# Mutating a nanobody against a bacterial DUF2493 protein

A tryptophan on a helix is the most distinctive residue of this site, which also takes in beta strands, loops and the start of the chain. The target is a bacterial DUF2493 domain-containing protein, and the binder is a 126-residue nanobody.

Target sequence: MMHIIIAGSRNFNDYSVVEKEMMNYIGKFIGKLEIEIISGGATGVDALGERFAREHNLPLRIVPADWKTYGRSAGPRRNEQMARMAGTLVAFWDGKSRGTKNMIKMAWKHGLIVKVVNV

Starting nanobody: QVQLVESGGGLVQPGGSLRLSCVASGFTFSTNSNYNMGWFRQAPGKEREGLSRIALDVLGFTSYSDSVKGRFTISRDNAKNTVYLQMNSLKPEDTAVYYCARHDPLVLTGRGYAYWGQGTQVTVSS

The two are predicted to dock like this:
């Protein structure tokens, strides 16, 4: 089973961009390979990735940050947790989001295939 | 048991090229599509640096660190159970021990790269 993280900027809400890029990437393999989408549960691209999974009937795993327990380190901890369970990151990044920068760094650190889409 | 064995290192002058090989045993690329293979390096006194990855699935996507993008190329040959790193335009800064590793994204403990080769030395110097 392929485990793919869809992550990106919290203020990006254009589903058509996420749909197009993900279909270019994996569209011909939907229904042929087992593919699970992993989301951090945030707004923006995370929510668009969750929509993509639901609209294409793909397994979805949501990994929320534990802000109550870890405060400001919760986001980075969750990003590393996701990186450890996946093989690929597709990031939709405005070049400015620090949370998305951290996700990209963690994915690279943990050996994932990393694809960055500038948005 | 999973084993990874690197070869192809050596001494090369600046501007030169080398091709590293990583022969895998204990699993086969063609039947283990959930894994990625990666190349790493570690120079004396520095942290280990990830250089490139290749997926073993039918998509076969690759990715590269900025430090090697455009100069290094990862590839694989499923028939030989081997991953390659073609290194061009080598610089003294590329001097390091080079490792291949297998990424296990489905591991229960969350281990990223669980299996590593012993490494092969690359030295770029006149």
């Amino acid at each position: 089973m392929m485990h793919i993280i869809i992550a990106g900027s919290r203020n990006f809400n254009d589903y058509s961009v996420v749909e197009k890029e993900m279909m270019n990437y994996i569209g011909k393999f939907i229904g042929k390979l087992e593919i699970e989408i992993i989301s951090g549960g945030a707004t923006g691209v995370d929510a668009l990735g969750e929509r993509f999974a639901r609209e294409h009937n793909l397994p979805l795993r949501i990994v929320p940050a534990d802000w109550k327990t870890y405060g400001r380190s919760a986001g980075p901890r969750r990003n590393e947790q996701m990186a450890r369970m996946a093989g690929t990151l597709v990031a939709f990044w405005d070049g400015k989001s620090r949370g998305t920068k951290n996700m990209i760094k963690m994915a690279w650190k943990h050996g994932l295939i990393v694809k960055v889409v500038n948005v | 048991q999973v084993q990874l064995v690197e070869s192809g290192g050596g001494l090369v002058q600046p501007g030169g090229s080398l091709r590293l090989s990583c022969v895998a045993s204990g699993f086969t690329f063609s039947t283990n599509s959930n894994y990625n293979m990666g190349w790493f390096r570690q120079a004396p006194g520095k942290e280990r640096e990830g250089l490139s990855r290749i997926a073993l699935d039918v998509l076969g996507f690759t990715s590269y660190s900025d430090s090697v993008k455009g100069r290094f190329t990862i590839s694989r040959d499923n028939a030989k159970n081997t991953v390659y790193l073609q290194m061009n335009s080598l610089k003294p800064e590329d001097t390091a021990v080079y490792y291949c590793a297998r990424h296990d994204p489905l591991v229960l403990t969350g281990r990223g790269y669980a299996y590593w080769g012993q490494g092969t030395q690359v030295t770029v110097s006149s």

All structures and outcomes here are computed, and none has been confirmed by experiment. Numbering runs sequentially along each chain, without an antibody scheme. Each round makes one mutation in the current lead, the best design so far.

Round 1. N to D at position 34 yields a binder predicted to grip the target far more firmly than the starting design. In CDR1, asparagine hydrogen-bonds to the backbone of target M1. Aspartate instead bonds to target H3 and the backbones of H3 and G87, and lies against M2 and A86. This richer network probably explains the gain, and the variant becomes the current lead.

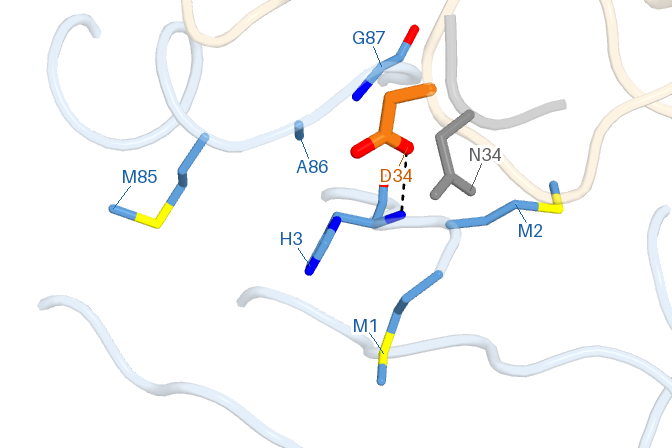
N to D at position 34 near target M1, H3 and G87, with the old side chain gray, the new one orange and target residues blue. Only one of the repeated predictions is pictured each time, with dashes for its possible hydrogen bonds; the text counts only contacts that most of the models share.

Round 2. For V to L at position 107, the prediction is a neutral change. Neither side chain at this CDR3 position keeps a steady contact with the target, and valine stays.

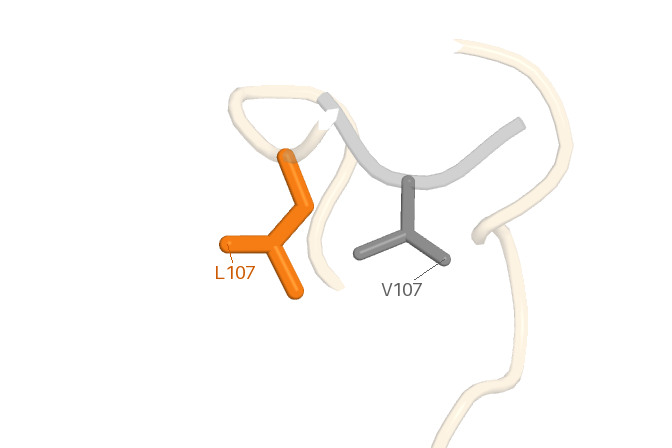
V to L at position 107, with no target residue close enough to draw.

Round 3. As for R to I at position 53, the binder ends up binding far worse in the model. The CDR2 arginine hydrogen-bonds to the backbones of target W108 and L112. Isoleucine touches both, but its side chain cannot donate hydrogen bonds, and added packing apparently fails to compensate. Arginine stays.

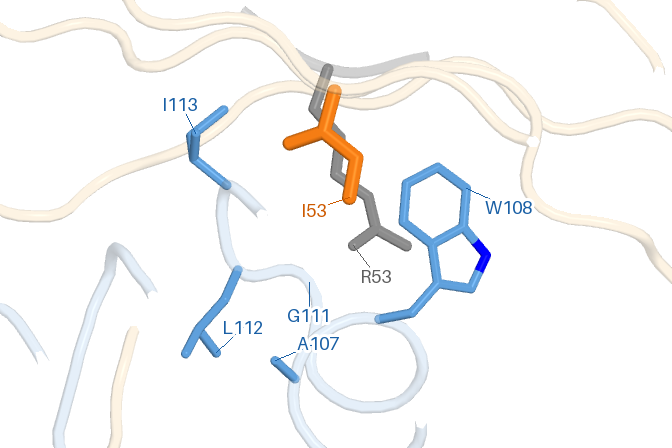
R to I at position 53, beside target W108, G111, L112 and I113.

Round 4. The variant with R to E at position 111 is expected to bind about as tightly as the current lead. Arginine in CDR3 rests against target K109, which glutamate only grazes. Tolerance of a reversed charge suggests this contact matters little. The lead is unchanged.

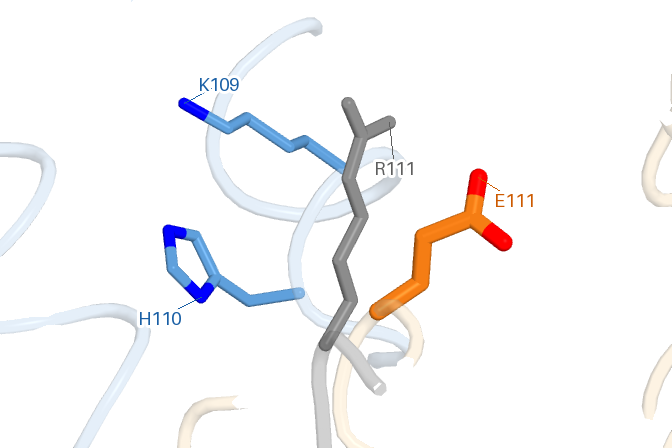
R to E at position 111, beside target K109 and H110.

Round 5. N to Y at position 32 doesn't move predicted binding. The CDR1 asparagine touches target L33 and shares a backbone hydrogen bond with target M1, while tyrosine holds no lasting contact. Binder S33 now meets target M2, perhaps offsetting the loss. Asparagine stays.

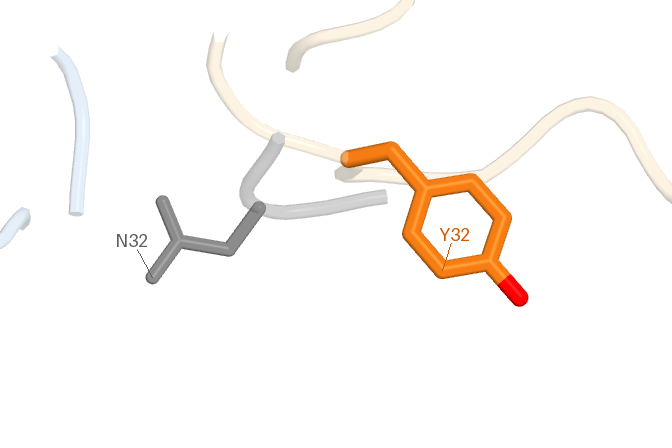
N to Y at position 32, with the old binder overlaid on the new pose and no target residue near enough to draw.

Round 6. I to M at position 54 yields a binder modelled to grip less firmly than the current lead. Both residues merely brush target I113, so the contacts don't explain the drop. The mutation is discarded.

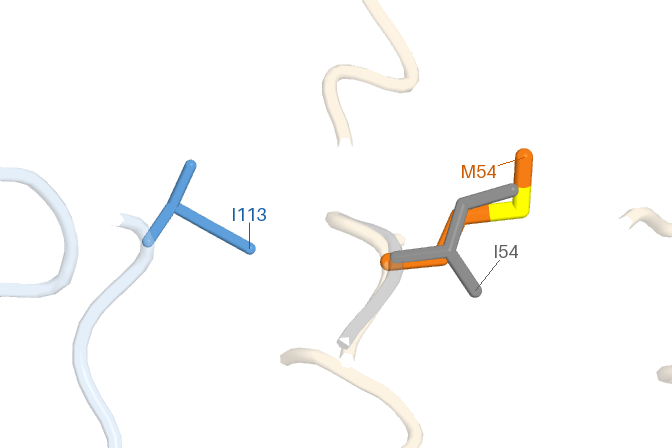
I to M at position 54, beside target I113.

Round 7. F to Y at position 61 amounts to a neutral change in predicted binding. Both rings lean on target Y25, and tyrosine also reaches target I113 and K115, without evident benefit. Phenylalanine stays.

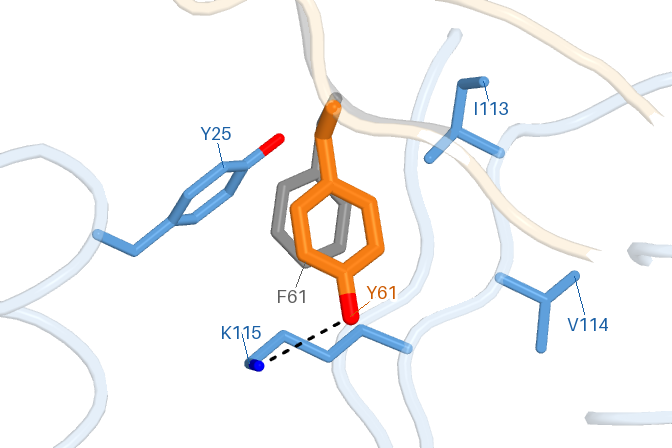
F to Y at position 61, beside target Y25, I113 and K115.

Round 8. With A to T at position 55, the binder is predicted to end up binding worse. Both residues sit against target I113, but with threonine, binder N36 loses its own contact there. The larger, branched side chain may crowd this part of CDR2. Alanine stays.

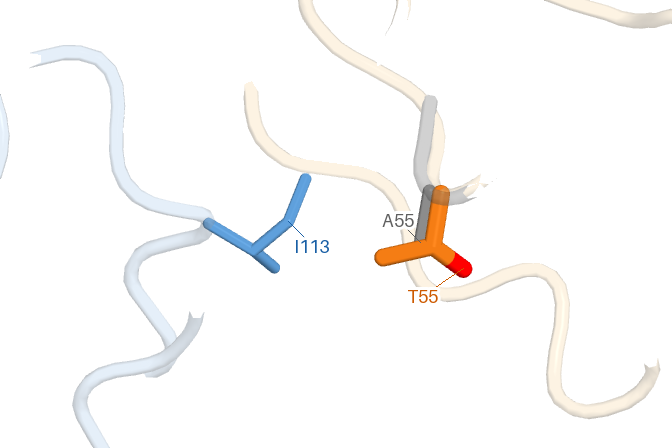
A to T at position 55, beside target I113.

Round 9. The variant with A to V at position 55 is computed to bind far less tightly than the current lead. Valine still meets target I113, while binder L59 and F61 pick up new contacts. Like threonine, valine branches close to the backbone and may force the loop to sit differently. It is not kept.

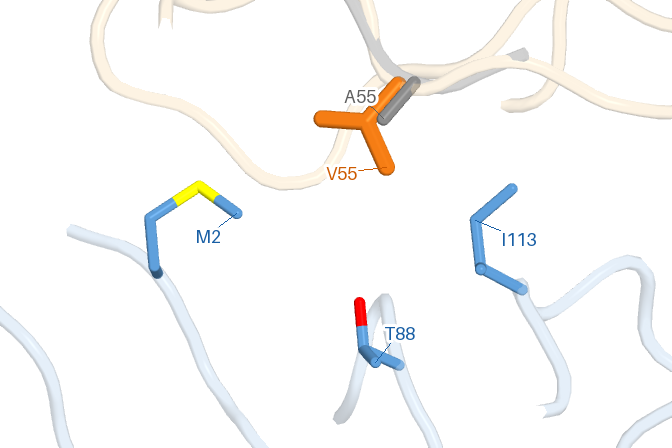
A to V at position 55, beside target M2, T88 and I113.

Round 10. H to N at position 103 improves predicted binding. The CDR3 histidine hydrogen-bonds to the backbone of target H110 and presses on target G111, whereas the smaller asparagine only skims G111. These thinner contacts don't account for the gain. The variant becomes the current lead.

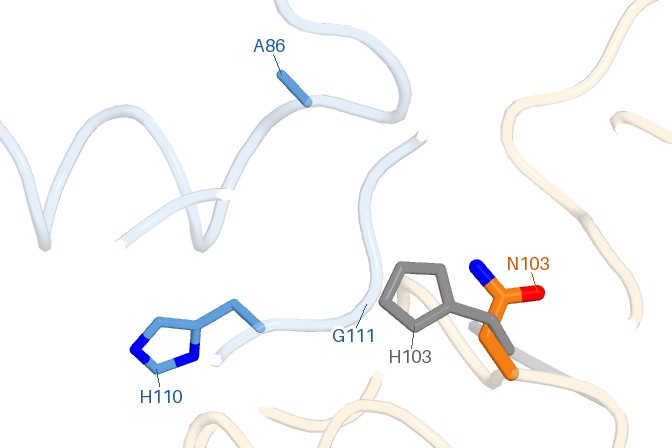
H to N at position 103, beside target A86, H110 and G111.

Round 11. V to P at position 58 yields a binder expected to grip more firmly than the current lead. Proline keeps valine's contact with target F29 and adds target L33, while binder N32 gains a hydrogen bond to the backbone of target E34. The nonpolar ring plausibly suits this patch and may stiffen CDR2. The mutation is carried forward.

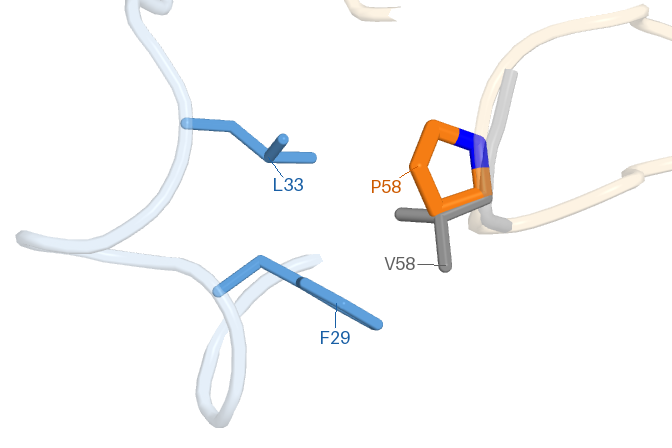
V to P at position 58, beside target F29 and L33.

Round 12. For A to I at position 55, the prediction is a large setback. Contact with target I113 persists, but binder L59 leaves target Y25, and binder S63 shifts from target W108 to V114. Extra bulk again seems to disturb the surrounding fit. Alanine stays.

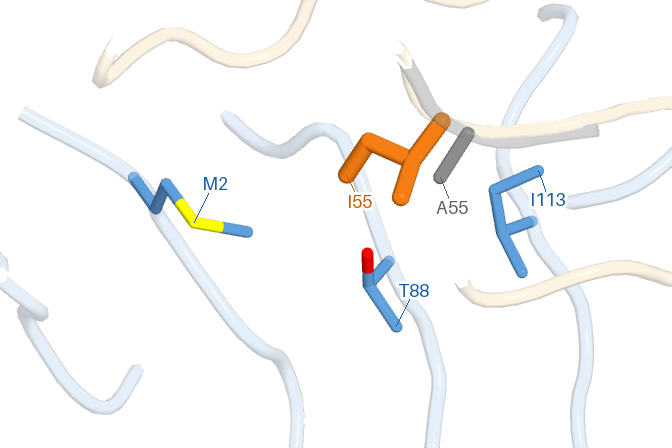
A to I at position 55, beside target M2, T88 and I113.

Round 13. As for N to H at position 32, modelled binding ends up worse. Histidine keeps the backbone bond with target M1 but loses the packing and hydrogen bond at target E34. The lead lacked those E34 contacts when tyrosine was tried, which may explain why that replacement was tolerated. Asparagine stays.

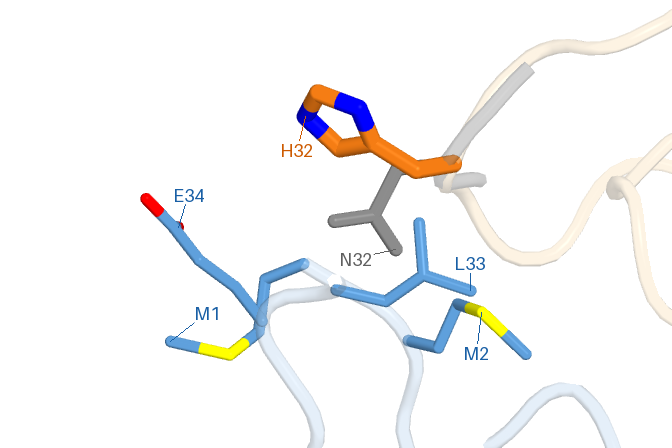
N to H at position 32, beside target M1, L33 and E34.

Round 14. The variant with D to I at position 34 is predicted to bind far less tightly than the current lead. It cannot be placed reliably on the target, so its contacts are unknown. A likely cause is that isoleucine cannot reproduce aspartate's hydrogen bonds to target H3 and G87. Aspartate stays.

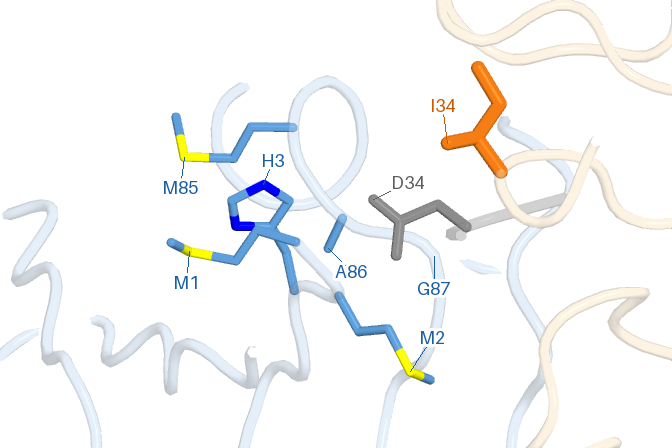
D to I at position 34, with target M2, H3 and G87.

Round 15. D to N at position 57 leaves computed binding about where it was. These similarly shaped residues both lie against target M2, suggesting that the negative charge is dispensable here. The lead is unchanged.

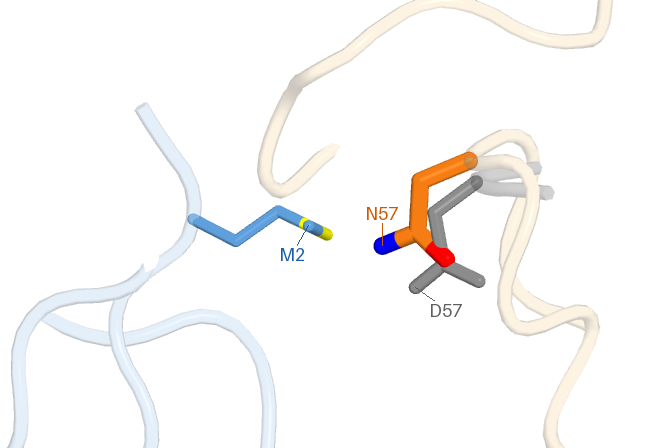
D to N at position 57, beside target M2.

Round 16. A to W at position 55 yields a binder predicted to grip far less firmly than the current lead. No trustworthy arrangement of the complex emerges. Tryptophan presumably cannot fit where alanine's methyl group meets target I113, and it is discarded.

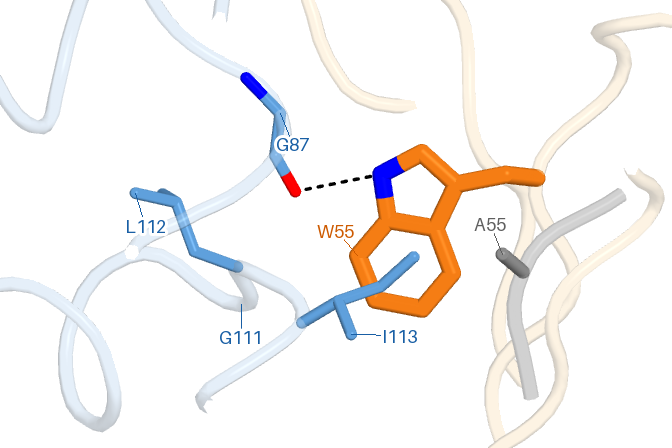
A to W at position 55, with target G87, G111, L112 and I113.

Round 17. L to H at position 59 amounts to a large predicted setback. Leucine nestles among target M2, Y25, I26 and F29, while histidine retains only M2 and F29. Its flat, polar ring seems poorly matched to this hydrophobic cluster. Leucine stays.

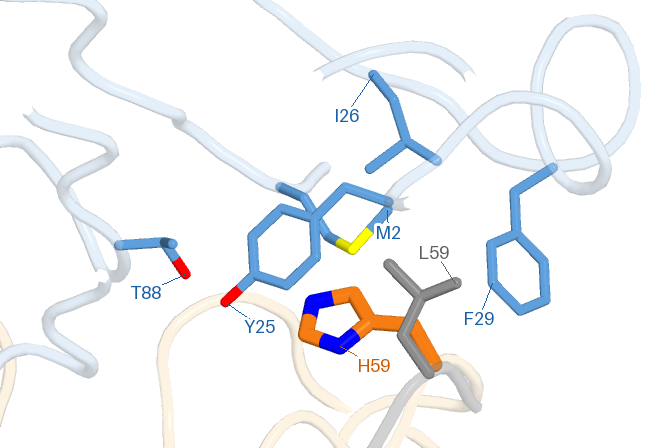
L to H at position 59, beside target M2, Y25, I26 and F29.

Round 18. With G to T at position 110, the binder is expected to bind about as well as before. Glycine's backbone hydrogen-bonds to target H110, whereas threonine makes no persistent contact, so that bond appears to contribute little. Glycine stays.

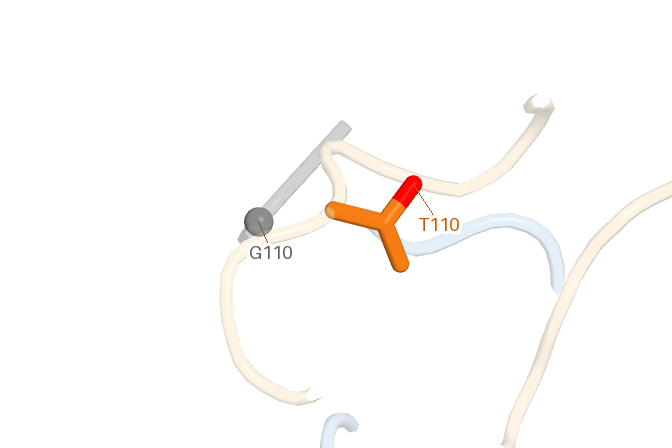
G to T at position 110, with the old binder overlaid on the new pose and no target residue near enough to draw.

The best design in the series combines N to D at position 34, H to N at position 103 and V to P at position 58. Its predicted binding is far better than the starting design's, and its interface is modelled with confidence.

Final nanobody: QVQLVESGGGLVQPGGSLRLSCVASGFTFSTNSDYNMGWFRQAPGKEREGLSRIALDPLGFTSYSDSVKGRFTISRDNAKNTVYLQMNSLKPEDTAVYYCARNDPLVLTGRGYAYWGQGTQVTVSS

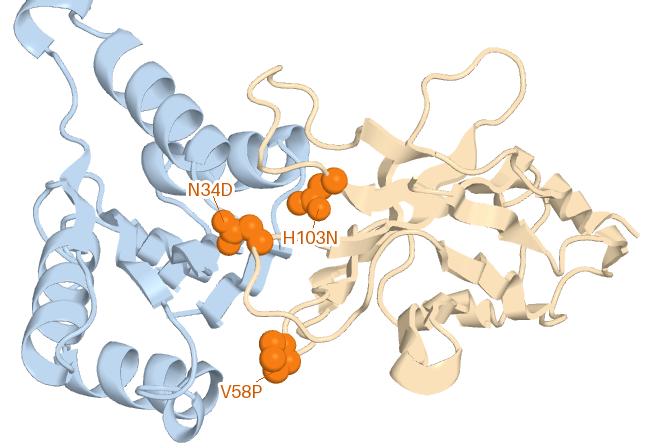
The whole final complex, with the target pale blue, the binder pale orange and the side chains that differ from the start as orange spheres.

Against this target, the predictions favor hydrogen bonds to its exposed backbone alongside snug hydrophobic packing. The polar anchors are binder D34, bonding to target H3 and G87, and binder R53, bonding to target W108 and L112. The nonpolar patch around target F29 favors leucine at binder position 59 and proline at 58, with either phenylalanine or tyrosine at 61. Binder position 55, against target I113, does best as a small alanine.

Elsewhere in the binder, the predictions prefer asparagine to histidine at 32 and 103, and isoleucine to methionine at 54, while 57, 107, 110 and 111 tolerate the mutations tried. Above all, they argue against replacing either polar anchor with a hydrophobic residue, putting a polar ring at 59, or adding bulk at 55.